The target is a DUF1902 domain-containing protein from Rathayibacter.

Target sequence: MTTRTLAAVAERDGRTWLVSIPELGTALRASTVSEVDTVARAAAAQLLDLPESEIELMTSVRVTPQAGPREPAVRRGAQRP

Starting nanobody, numbered sequentially along the chain: QVQLVESGGGLVQAGGSLRLSCAASGSTSSILTMGWYRQAPGKQRELVAAISSGGGIHYGDFVKGRFTISRGNAKNTVYLQMNSLSVEDTAVYYCAASTERGGGVGKLYWGQGTQVTVSS

Here is the predicted structure of the unmutated complex.
Amino acid sequence: MTTRTLAAVAERDGRTWLVSIPELGTALRASTVSEVDTVARAAAAQLLDLPESEIELMTSVRVTPQAGPREPAVRRGAQRP
Amino acid sequence: QVQLVESGGGLVQAGGSLRLSCAASGSTSSILTMGWYRQAPGKQRELVAAISSGGGIHYGDFVKGRFTISRGNAKNTVYLQMNSLSVEDTAVYYCAASTERGGGVGKLYWGQGTQVTVSS
């Protein structure tokens, strides 16, 4: 196979983003959500010893409700069209 | 420095159930994700299920609701409940963990594996 398709999942973890590539068993942090694809692609390429151009990412952002008593998650969701 | 120990493998009849456990020890507070991977003879290792430190869960496509990953109270133990097993599930099942390393890819640790054999 000359192209490897992988899922990448980002979830917020405090002030950074936890980025995982479950098929490879690895995870790392990104500072912003805009960096997620870049850091995940670089990590996958390194682990697989492939050029980044041979990696296709299916990146998703997971929103996890936190049990924080001060964050009205329901209100944020209700304000989105 | 993380050590992973799997348990719970064995022989089971098709249609049966089995529960795997993986205990992590050492520098476990740095673990970002833990999961189960399997490898049958002559096949490449494949994802079964993974769970992140934030609780995110991802399953391999072949699982189709038959398996459930969960985490123990201390977050350094993970379990895999396997139901509706078939002969295609026969493999060595490995626990894996990825730790925070600072910059780039985290350090990846693997257990020695536990054999699951499903008889028809």
């Amino acid at each position: 196979m000359t192209t490897r398709t992988l899922a990448a999942v980002a979830e917020r973890d405090g002030r950074t983003w936890l980025v995982s590539i479950p098929e490879l068993g690895t995870a790392l942090r990104a500072s912003t959500v805009s960096e997620v694809d870049t850091v995940a692609r670089a990590a996958a390429a390194q682990l697989l010893d492939l050029p980044e151009s041979e990696i296709e990412l299916m990146t998703s952002v997971r929103v996890t409700p936190q049990a924080g008593p001060r964050e009205p998650a329901v209100r944020r969701g209700a304000q989105r069209p | 420095q993380v050590q992973l120990v799997e348990s719970g493998g064995g022989l089971v009849q098709a249609g049966g159930s089995l529960r795997l456990s993986c205990a992590a020890s050492g520098s476990t507070s740095s673990i970002l994700t833990m999961g189960w991977y399997r490898q049958a003879p002559g096949k490449q290792r494949e994802l079964v299920a993974a769970i992140s430190s934030g609780g995110g869960i991802h399953y391999g496509d072949f699982v189709k609701g038959r398996f459930t990953i969960s985490r123990g109270n201390a977050k350094n133990t993970v379990y895999l409940q396997m139901n509706s097993l078939s002969v295609e599930d026969t493999a060595v099942y490995y626990c894996a963990a990825s730790t925070e390393r600072g910059g780039g890819v985290g350090k990846l640790y693997w257990g020695q594996g536990t054999q699951v054999t499903v008889s028809s």

All structures and binding effects described here are computed predictions; none has been measured.

The first variant is Gly106Ser, in the binder's CDR3, where the glycine only grazes target Thr26 and Ala27. After this swap, the predicted affinity is about the same, and the starting design remains the baseline. The serine hydrogen-bonds to Thr26 and to the backbone of Ala27, and binder His58 picks up target Val9. However, binder Val105 loses its packing against target Ala43 and Leu47, so the gains and losses may simply cancel.

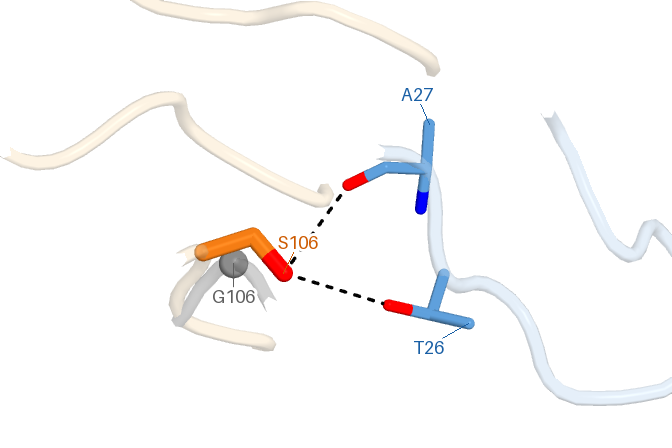
Gly106Ser beside target Thr26 and Ala27, with the old binder laid onto the new pose, the old residue in gray, the new one in orange and target residues in blue. Here and below, any dashes link polar atoms that lie close in one sampled model; a bond that most other predictions lack is treated as absent in the text.

Ala50Asn + Ser98Met changes two loops. Ala50 in CDR2 brushes target Pro22, while Ser98 in CDR3 rests on target Thr26 and hydrogen-bonds to the backbone of Ala27. Compared with the baseline, this binder shows a large loss of predicted affinity. It has no reliably placed complex from which to read contacts. Methionine cannot replace the serine's hydroxyl, and both new side chains need more room, but either swap could be responsible.

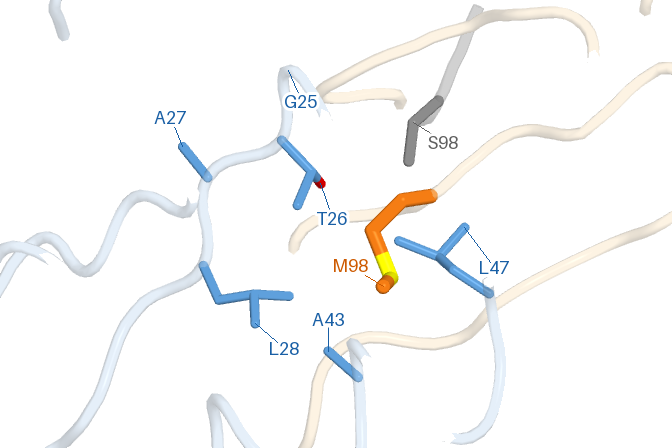
Ser98Met with target Gly25 to Leu28, Ala43 and Leu47.

Leu32Ile alters a CDR1 residue that lies against target Leu18 and Ala27. This variant is predicted to underperform the baseline. Isoleucine touches the same two residues, and binder Gly106 even gains a backbone-to-backbone hydrogen bond with Ala27, so the contacts do not explain the loss. Perhaps a side chain that branches right next to the backbone fits less comfortably over these strands.

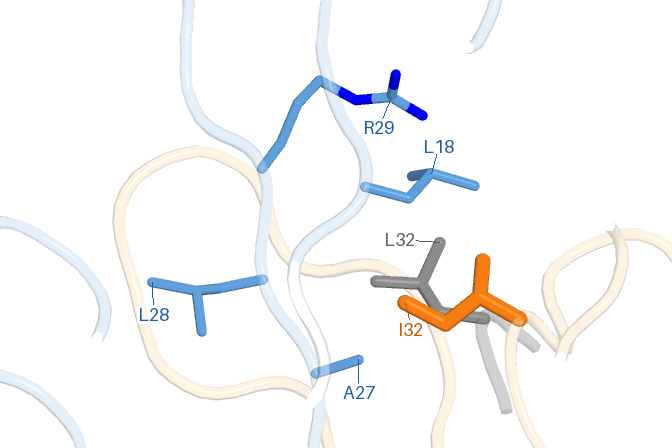
Leu32Ile with target Leu18, Ala27, Leu28 and Arg29.

Gly56His + His58Thr falls within CDR2, where Gly56 scarcely reaches target Glu11 and Arg62, and His58 leans on target Pro22. The pair registers as a gain in predicted affinity and becomes the baseline. His56 now lies against target Val9, Glu11 and Arg62, while the smaller Thr58 keeps the contact with Pro22. A flat, polar ring plausibly suits this mixed patch of hydrophobic and charged side chains, although the contributions of the two swaps cannot be separated.

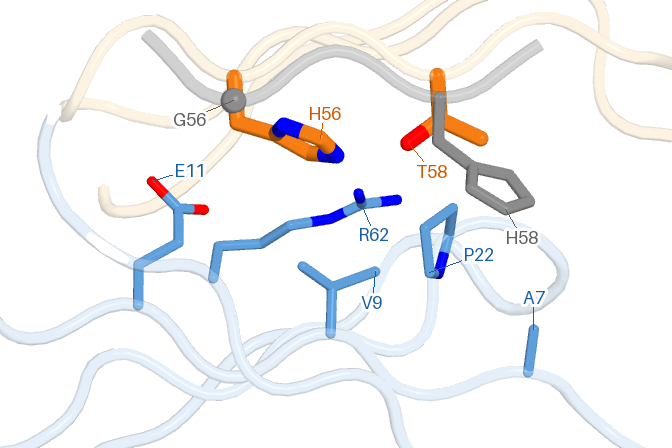
Gly56His + His58Thr with target Val9, Glu11, Pro22 and Arg62.

Next comes Thr33Gln + Val105Met. In the current baseline, Thr33 of CDR1 sits on target Ala27, and Val105 of CDR3 meets Ala43 on a target helix. Modelling this pair suggests better binding, and both swaps are carried forward. Met105 extends along the helix to touch Ala43, Gln46 and Leu47, whereas Gln33 only skims target Ser20 to Pro22 and Gly25 to Ala27. Binder His56 also gains a hydrogen bond to target Arg62. The reach of the flexible, hydrophobic methionine is an attractive explanation, but neither swap is tested alone.

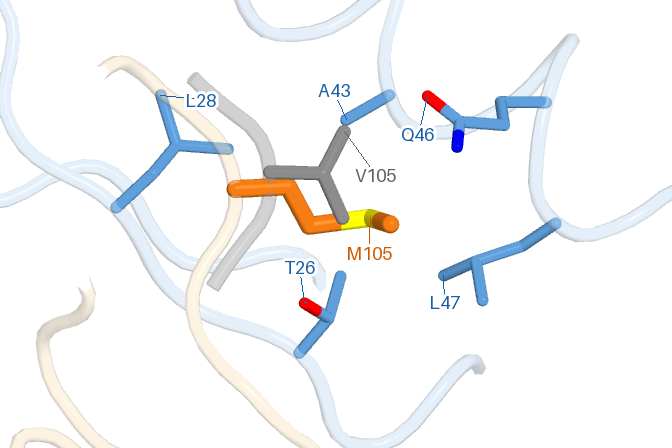
Val105Met with target Thr26, Leu28, Ala43, Gln46 and Leu47.

Ser98Thr + Glu100Gln makes two changes in CDR3. Ser98 now contacts target Thr26 and Ala27 and bonds to the Ala27 backbone, while Glu100 lies along target Arg29 and forms a salt bridge with it. After these swaps, the predicted affinity is much lower. The binder adopts a different pose, with Thr98 keeping the hydrogen bond but leaning on target Leu28, and Gln100 hardly meeting Arg29. Loss of the charge pair, the extra methyl at position 98, or both could account for the result.

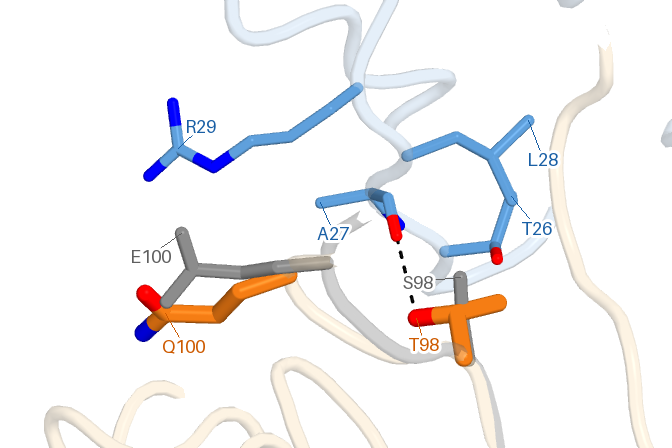
Ser98Thr + Glu100Gln with target Thr26 to Arg29, the old binder laid onto the new pose.

Glu100Asp shortens the binder side chain that both packs and pairs with target Arg29. Relative to the baseline, this variant shows essentially no change in predicted affinity, and Glu100 stays. Aspartate gives up the packing but keeps the salt bridge, which suggests that the negative charge matters more here than the length of the side chain carrying it.

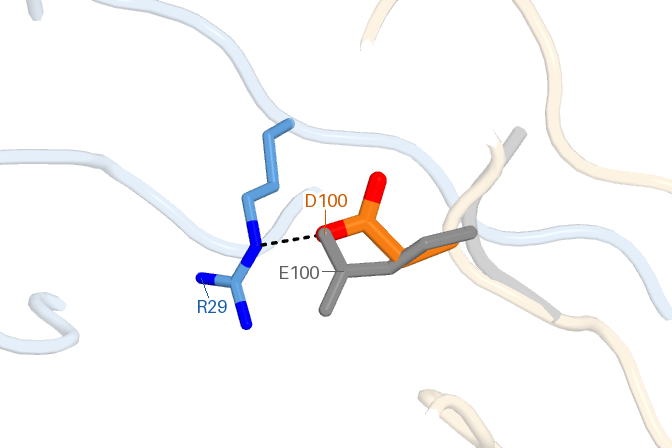
Glu100Asp beside target Arg29.

In Leu32Phe + Gly54Ser, the CDR1 leucine being replaced rests on target Leu18, Ala27 and Leu28, and the CDR2 glycine makes only glancing contact with target Glu11 and Leu18. The variant is predicted to fall far short of the baseline. No dependable pose emerges, so any explanation is tentative. The rigid phenyl ring may be too large for the leucine's site, though a contribution from Ser54 cannot be excluded.

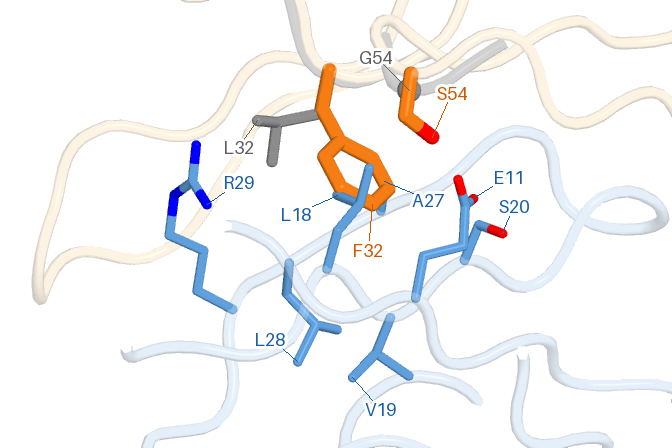
Leu32Phe + Gly54Ser laid onto the earlier design's pose, with target residues including Glu11, Leu18, Ala27 and Leu28.

Gly106Leu returns to the CDR3 glycine that lightly touches target Thr26 and Ala27. The prediction flags a large loss of affinity, and the binder cannot be placed with confidence. Since serine is tolerated here in the starting design, the likely problem is size: this part of the loop seems to run close enough to the target strand to admit only a small side chain.

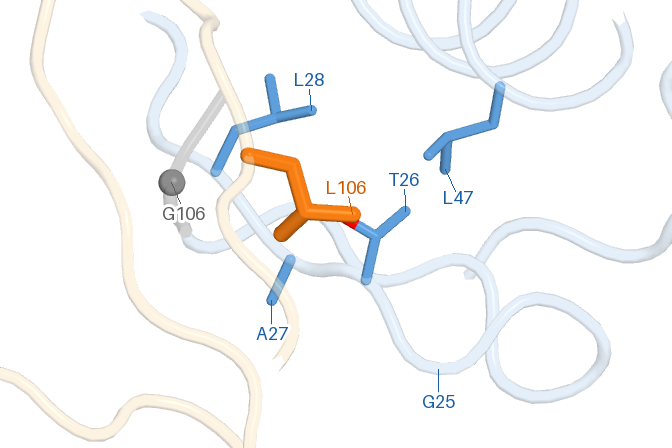
Gly106Leu laid onto the earlier design's pose, with target Gly25 to Leu28 and Leu47.

Leu32Ile + His56Gly involves the leucine over target Leu18, Ala27 and Leu28, and the histidine that covers target Val9, Glu11 and Arg62 and hydrogen-bonds to that arginine. The calculation suggests much poorer binding. Ile32 keeps the leucine's partners, but Gly56 is left with only faint contact to Glu11 and Arg62. Binder Gln33 settles on Ala27, and binder Thr58 and the Ile57 backbone bond to Arg62, apparently without compensating. Leu32Ile alone costs less in the starting design, so the deeper drop hints that the histidine matters.

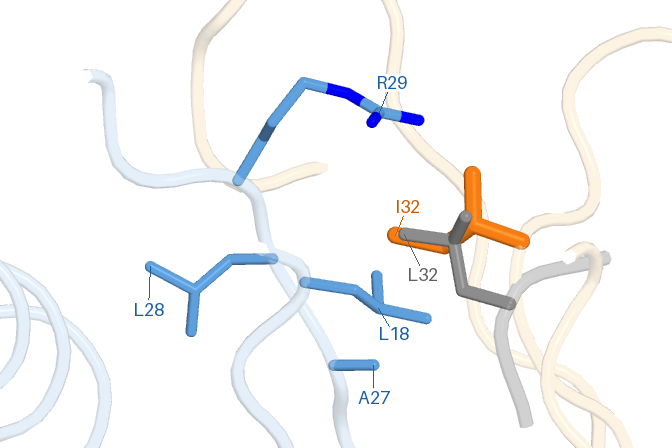
The Leu32Ile swap of this pair, with target Leu18 and Ala27 to Arg29.

Leu32Met + Ser52Pro replaces the same leucine, with its contacts to target Leu18, Ala27 and Leu28, along with the CDR2 serine that hydrogen-bonds to target Glu11. With these swaps, the computed affinity is far lower. The pose shifts: Met32 leaves Leu18 and lies on target Ala27, Leu28 and Arg29, Pro52 just brushes Leu18, and binder His56 comes away from target Val9 and Glu11. Proline has no hydroxyl to offer and restricts the backbone, so it may unsettle CDR2, though the methionine could also drive the shift.

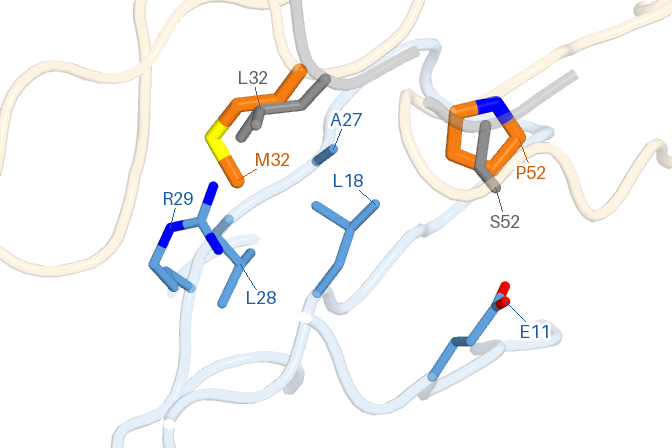
Leu32Met + Ser52Pro with target Glu11, Leu18 and Ala27 to Arg29.

Gly54Leu puts a side chain on the CDR2 glycine that sits at the edge of contact with target Glu11 and Leu18. Compared with the baseline, this binder shows a gain in predicted affinity, and the swap is kept. Leu54 packs against target Glu11, Asp13 and Leu18. As a single swap, it can take the credit. It probably fills unused space, meeting the hydrophobic Leu18 and the methylene groups of the two acidic side chains.

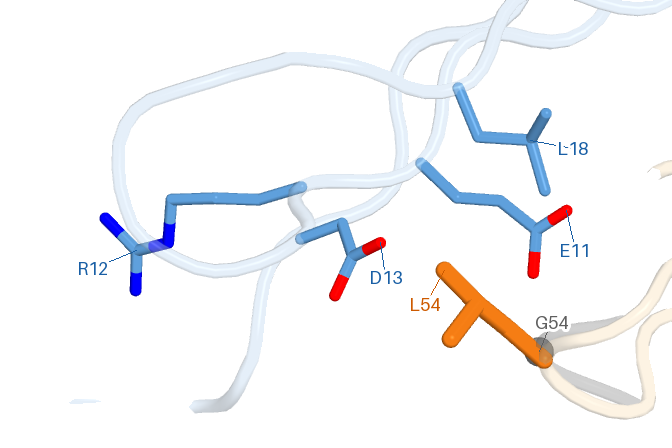
Gly54Leu with target Glu11, Arg12, Asp13 and Leu18.

His56Leu + Ser98Thr changes two hydrogen-bonding residues. Binder His56 spans target Val9, Glu11 and Arg62 and bonds to the last, while binder Ser98 sits on target Thr26 and Ala27 and bonds to the Ala27 backbone. The pair is expected to underperform the baseline. Leu56 retains the packing but cannot make the hydrogen bond, and Thr98 keeps its neighbours but bonds to the backbone of target Gly25 instead. Binder Gly106 gains a backbone bond with Ala27, while binder Leu32 loses target Leu28. Either change in hydrogen bonding could underlie the loss.

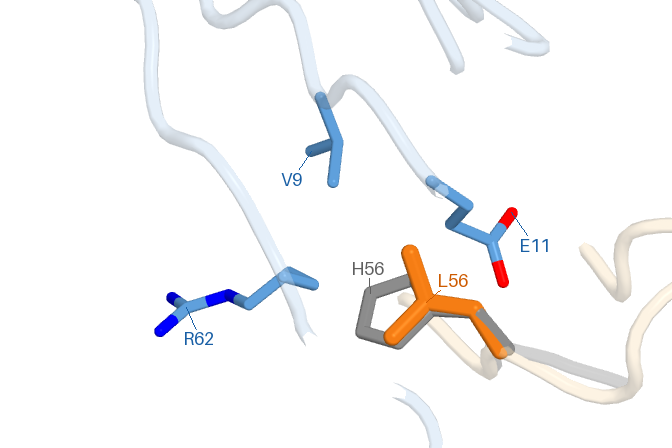
His56Leu with target Val9, Glu11 and Arg62.

Leu54Val trims the CDR2 leucine that lies across target Glu11, Asp13 and Leu18. This swap is flagged as a loss in predicted affinity, so Leu54 stays. Valine touches the same residues, and the contacts alone do not account for the difference. Being shorter and branched nearer the backbone, it may fill the site less completely.

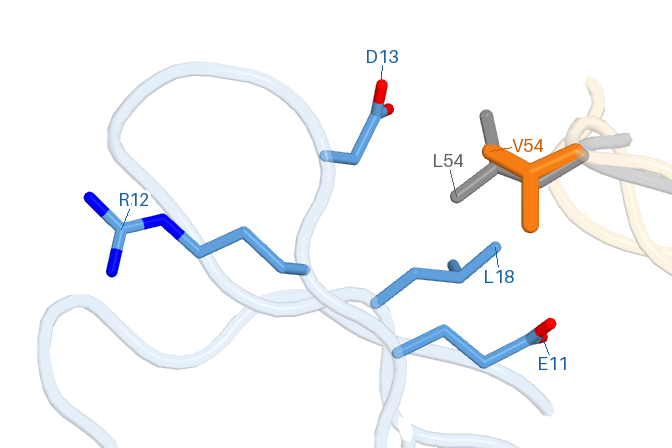
Leu54Val with target Glu11, Arg12, Asp13 and Leu18.

Ser52Ile + Leu54Phe changes two CDR2 neighbours of target Glu11: the serine hydrogen-bonds to it, and the leucine rests on it and on target Asp13 and Leu18. Modelling the pair points to much weaker binding. Ile52 packs against target Leu18 and Ser20, Phe54 keeps Asp13 and Leu18, and binder Gln33 gains a hydrogen bond to Ser20. Glu11, however, loses its bond from position 52 and its packing from both position 54 and binder His56. Leaving that carboxylate without its partners is a plausible cause, whichever swap is more to blame.

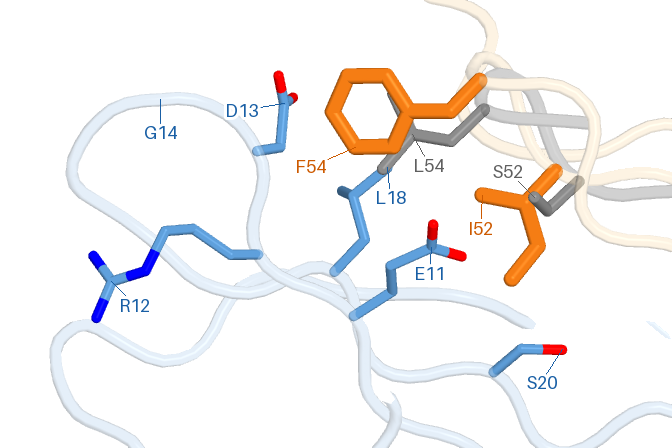
Ser52Ile + Leu54Phe with target Glu11 to Gly14, Leu18 and Ser20.

Gln33Tyr + Glu100Asp replaces the CDR1 glutamine that hovers over target Ser20 to Pro22 and Gly25 to Ala27, and the CDR3 glutamate that packs and pairs with target Arg29. After both swaps, the predicted affinity is about the same, and neither is adopted. Tyr33 lies against Ser20, Pro22, Gly25 and Ala27, Asp100 keeps the salt bridge, and binder Gly106 gains a backbone bond with Ala27. Since Glu100Asp is neutral alone, the tyrosine seems tolerated, with no net benefit from its extra contact.

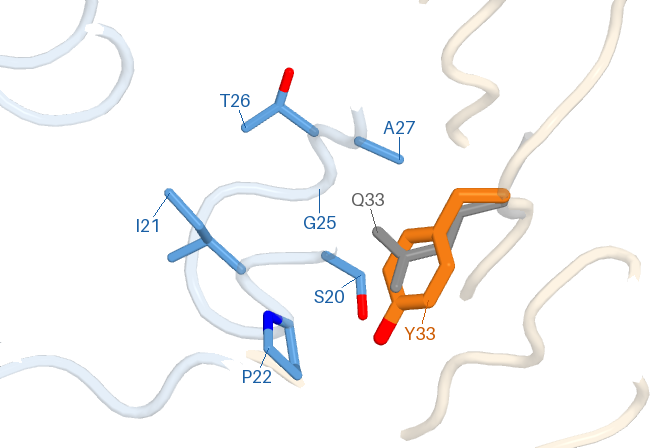
Gln33Tyr with target Ser20 to Pro22 and Gly25 to Ala27.

Thr58Leu changes the CDR2 threonine that rests on target Pro22. Against the baseline, this binder shows a large loss of predicted affinity. Leucine still contacts Pro22, so the contacts offer no explanation. Size alone is an unconvincing reason, because the starting design accommodates histidine here. The position may prefer a polar side chain, or the leucine's shape may fit poorly.

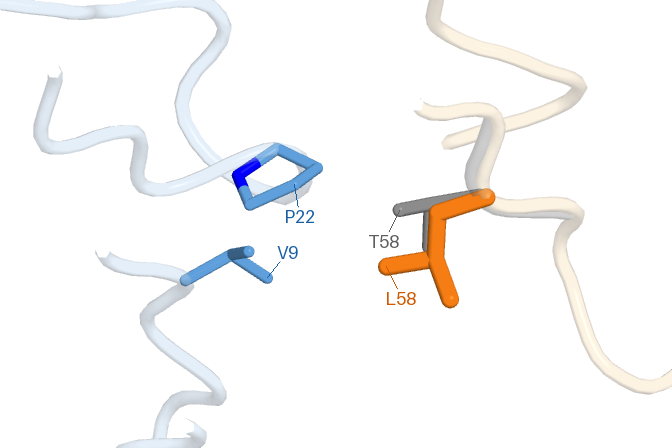
Thr58Leu with target Val9 and Pro22.

The best design overall is therefore the one carrying Thr33Gln + Gly54Leu + Gly56His + His58Thr + Val105Met. It is predicted to bind far better than the starting nanobody, and its interface is modelled with confidence.

Final sequence: QVQLVESGGGLVQAGGSLRLSCAASGSTSSILQMGWYRQAPGKQRELVAAISSLGHITYGDFVKGRFTISRGNAKNTVYLQMNSLSVEDTAVYYCAASTERGGGMGKLYWGQGTQVTVSS

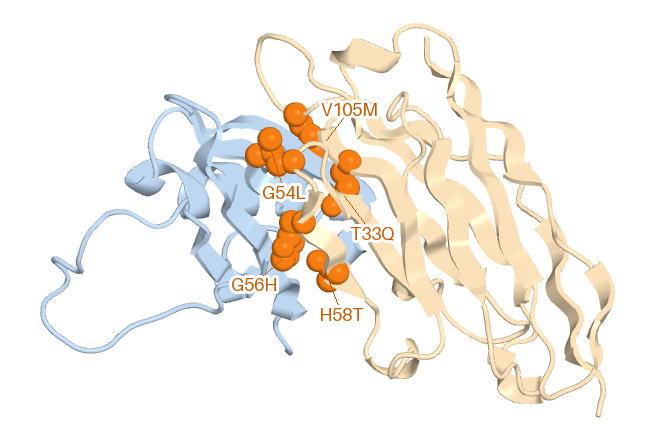
The whole final complex, with the target in pale blue, the binder in pale orange and the side chains that differ from the start as orange spheres.

Taken together, the predictions favor a binder whose CDR2 surrounds target Glu11 with both polar and hydrophobic partners. Ser52 supplies a hydrogen bond to the carboxylate, Leu54 covers the surface out to target Asp13 and Leu18, and His56 spans target Val9, Glu11 and Arg62 while bonding to the arginine. The clearest evidence, from single swaps, is for leucine over glycine or valine at binder position 54, and for threonine over leucine at position 58, beside target Pro22.

Along the target strand from Gly25 to Arg29, the predictions favor leucine at binder position 32, a small hydroxyl-bearing serine at 98 to bond with the Ala27 backbone, glycine or serine at 106, and an acid of either length at 100 to pair with Arg29. Position 33 accepts glutamine or tyrosine. In the final model, binder Met105 reaches the target helix at Ala43 and Gln46. Binder Tyr37 bonds to the backbone of target Pro22 and Gly25, binder Leu47 rests on target Pro22 and Glu23, and binder Leu108 meets Gly25, though none of these three is varied.

The predictions argue against isoleucine at 32 and a bulky residue at 106. On the less direct evidence of paired swaps, they also discourage phenylalanine or methionine at 32, replacing Ser52, His56 or Ser98, and removing the charge at 100. They favor adding a side chain where there appears to be room, while leaving the polar contacts to target Glu11, Ala27, Arg29 and Arg62 intact.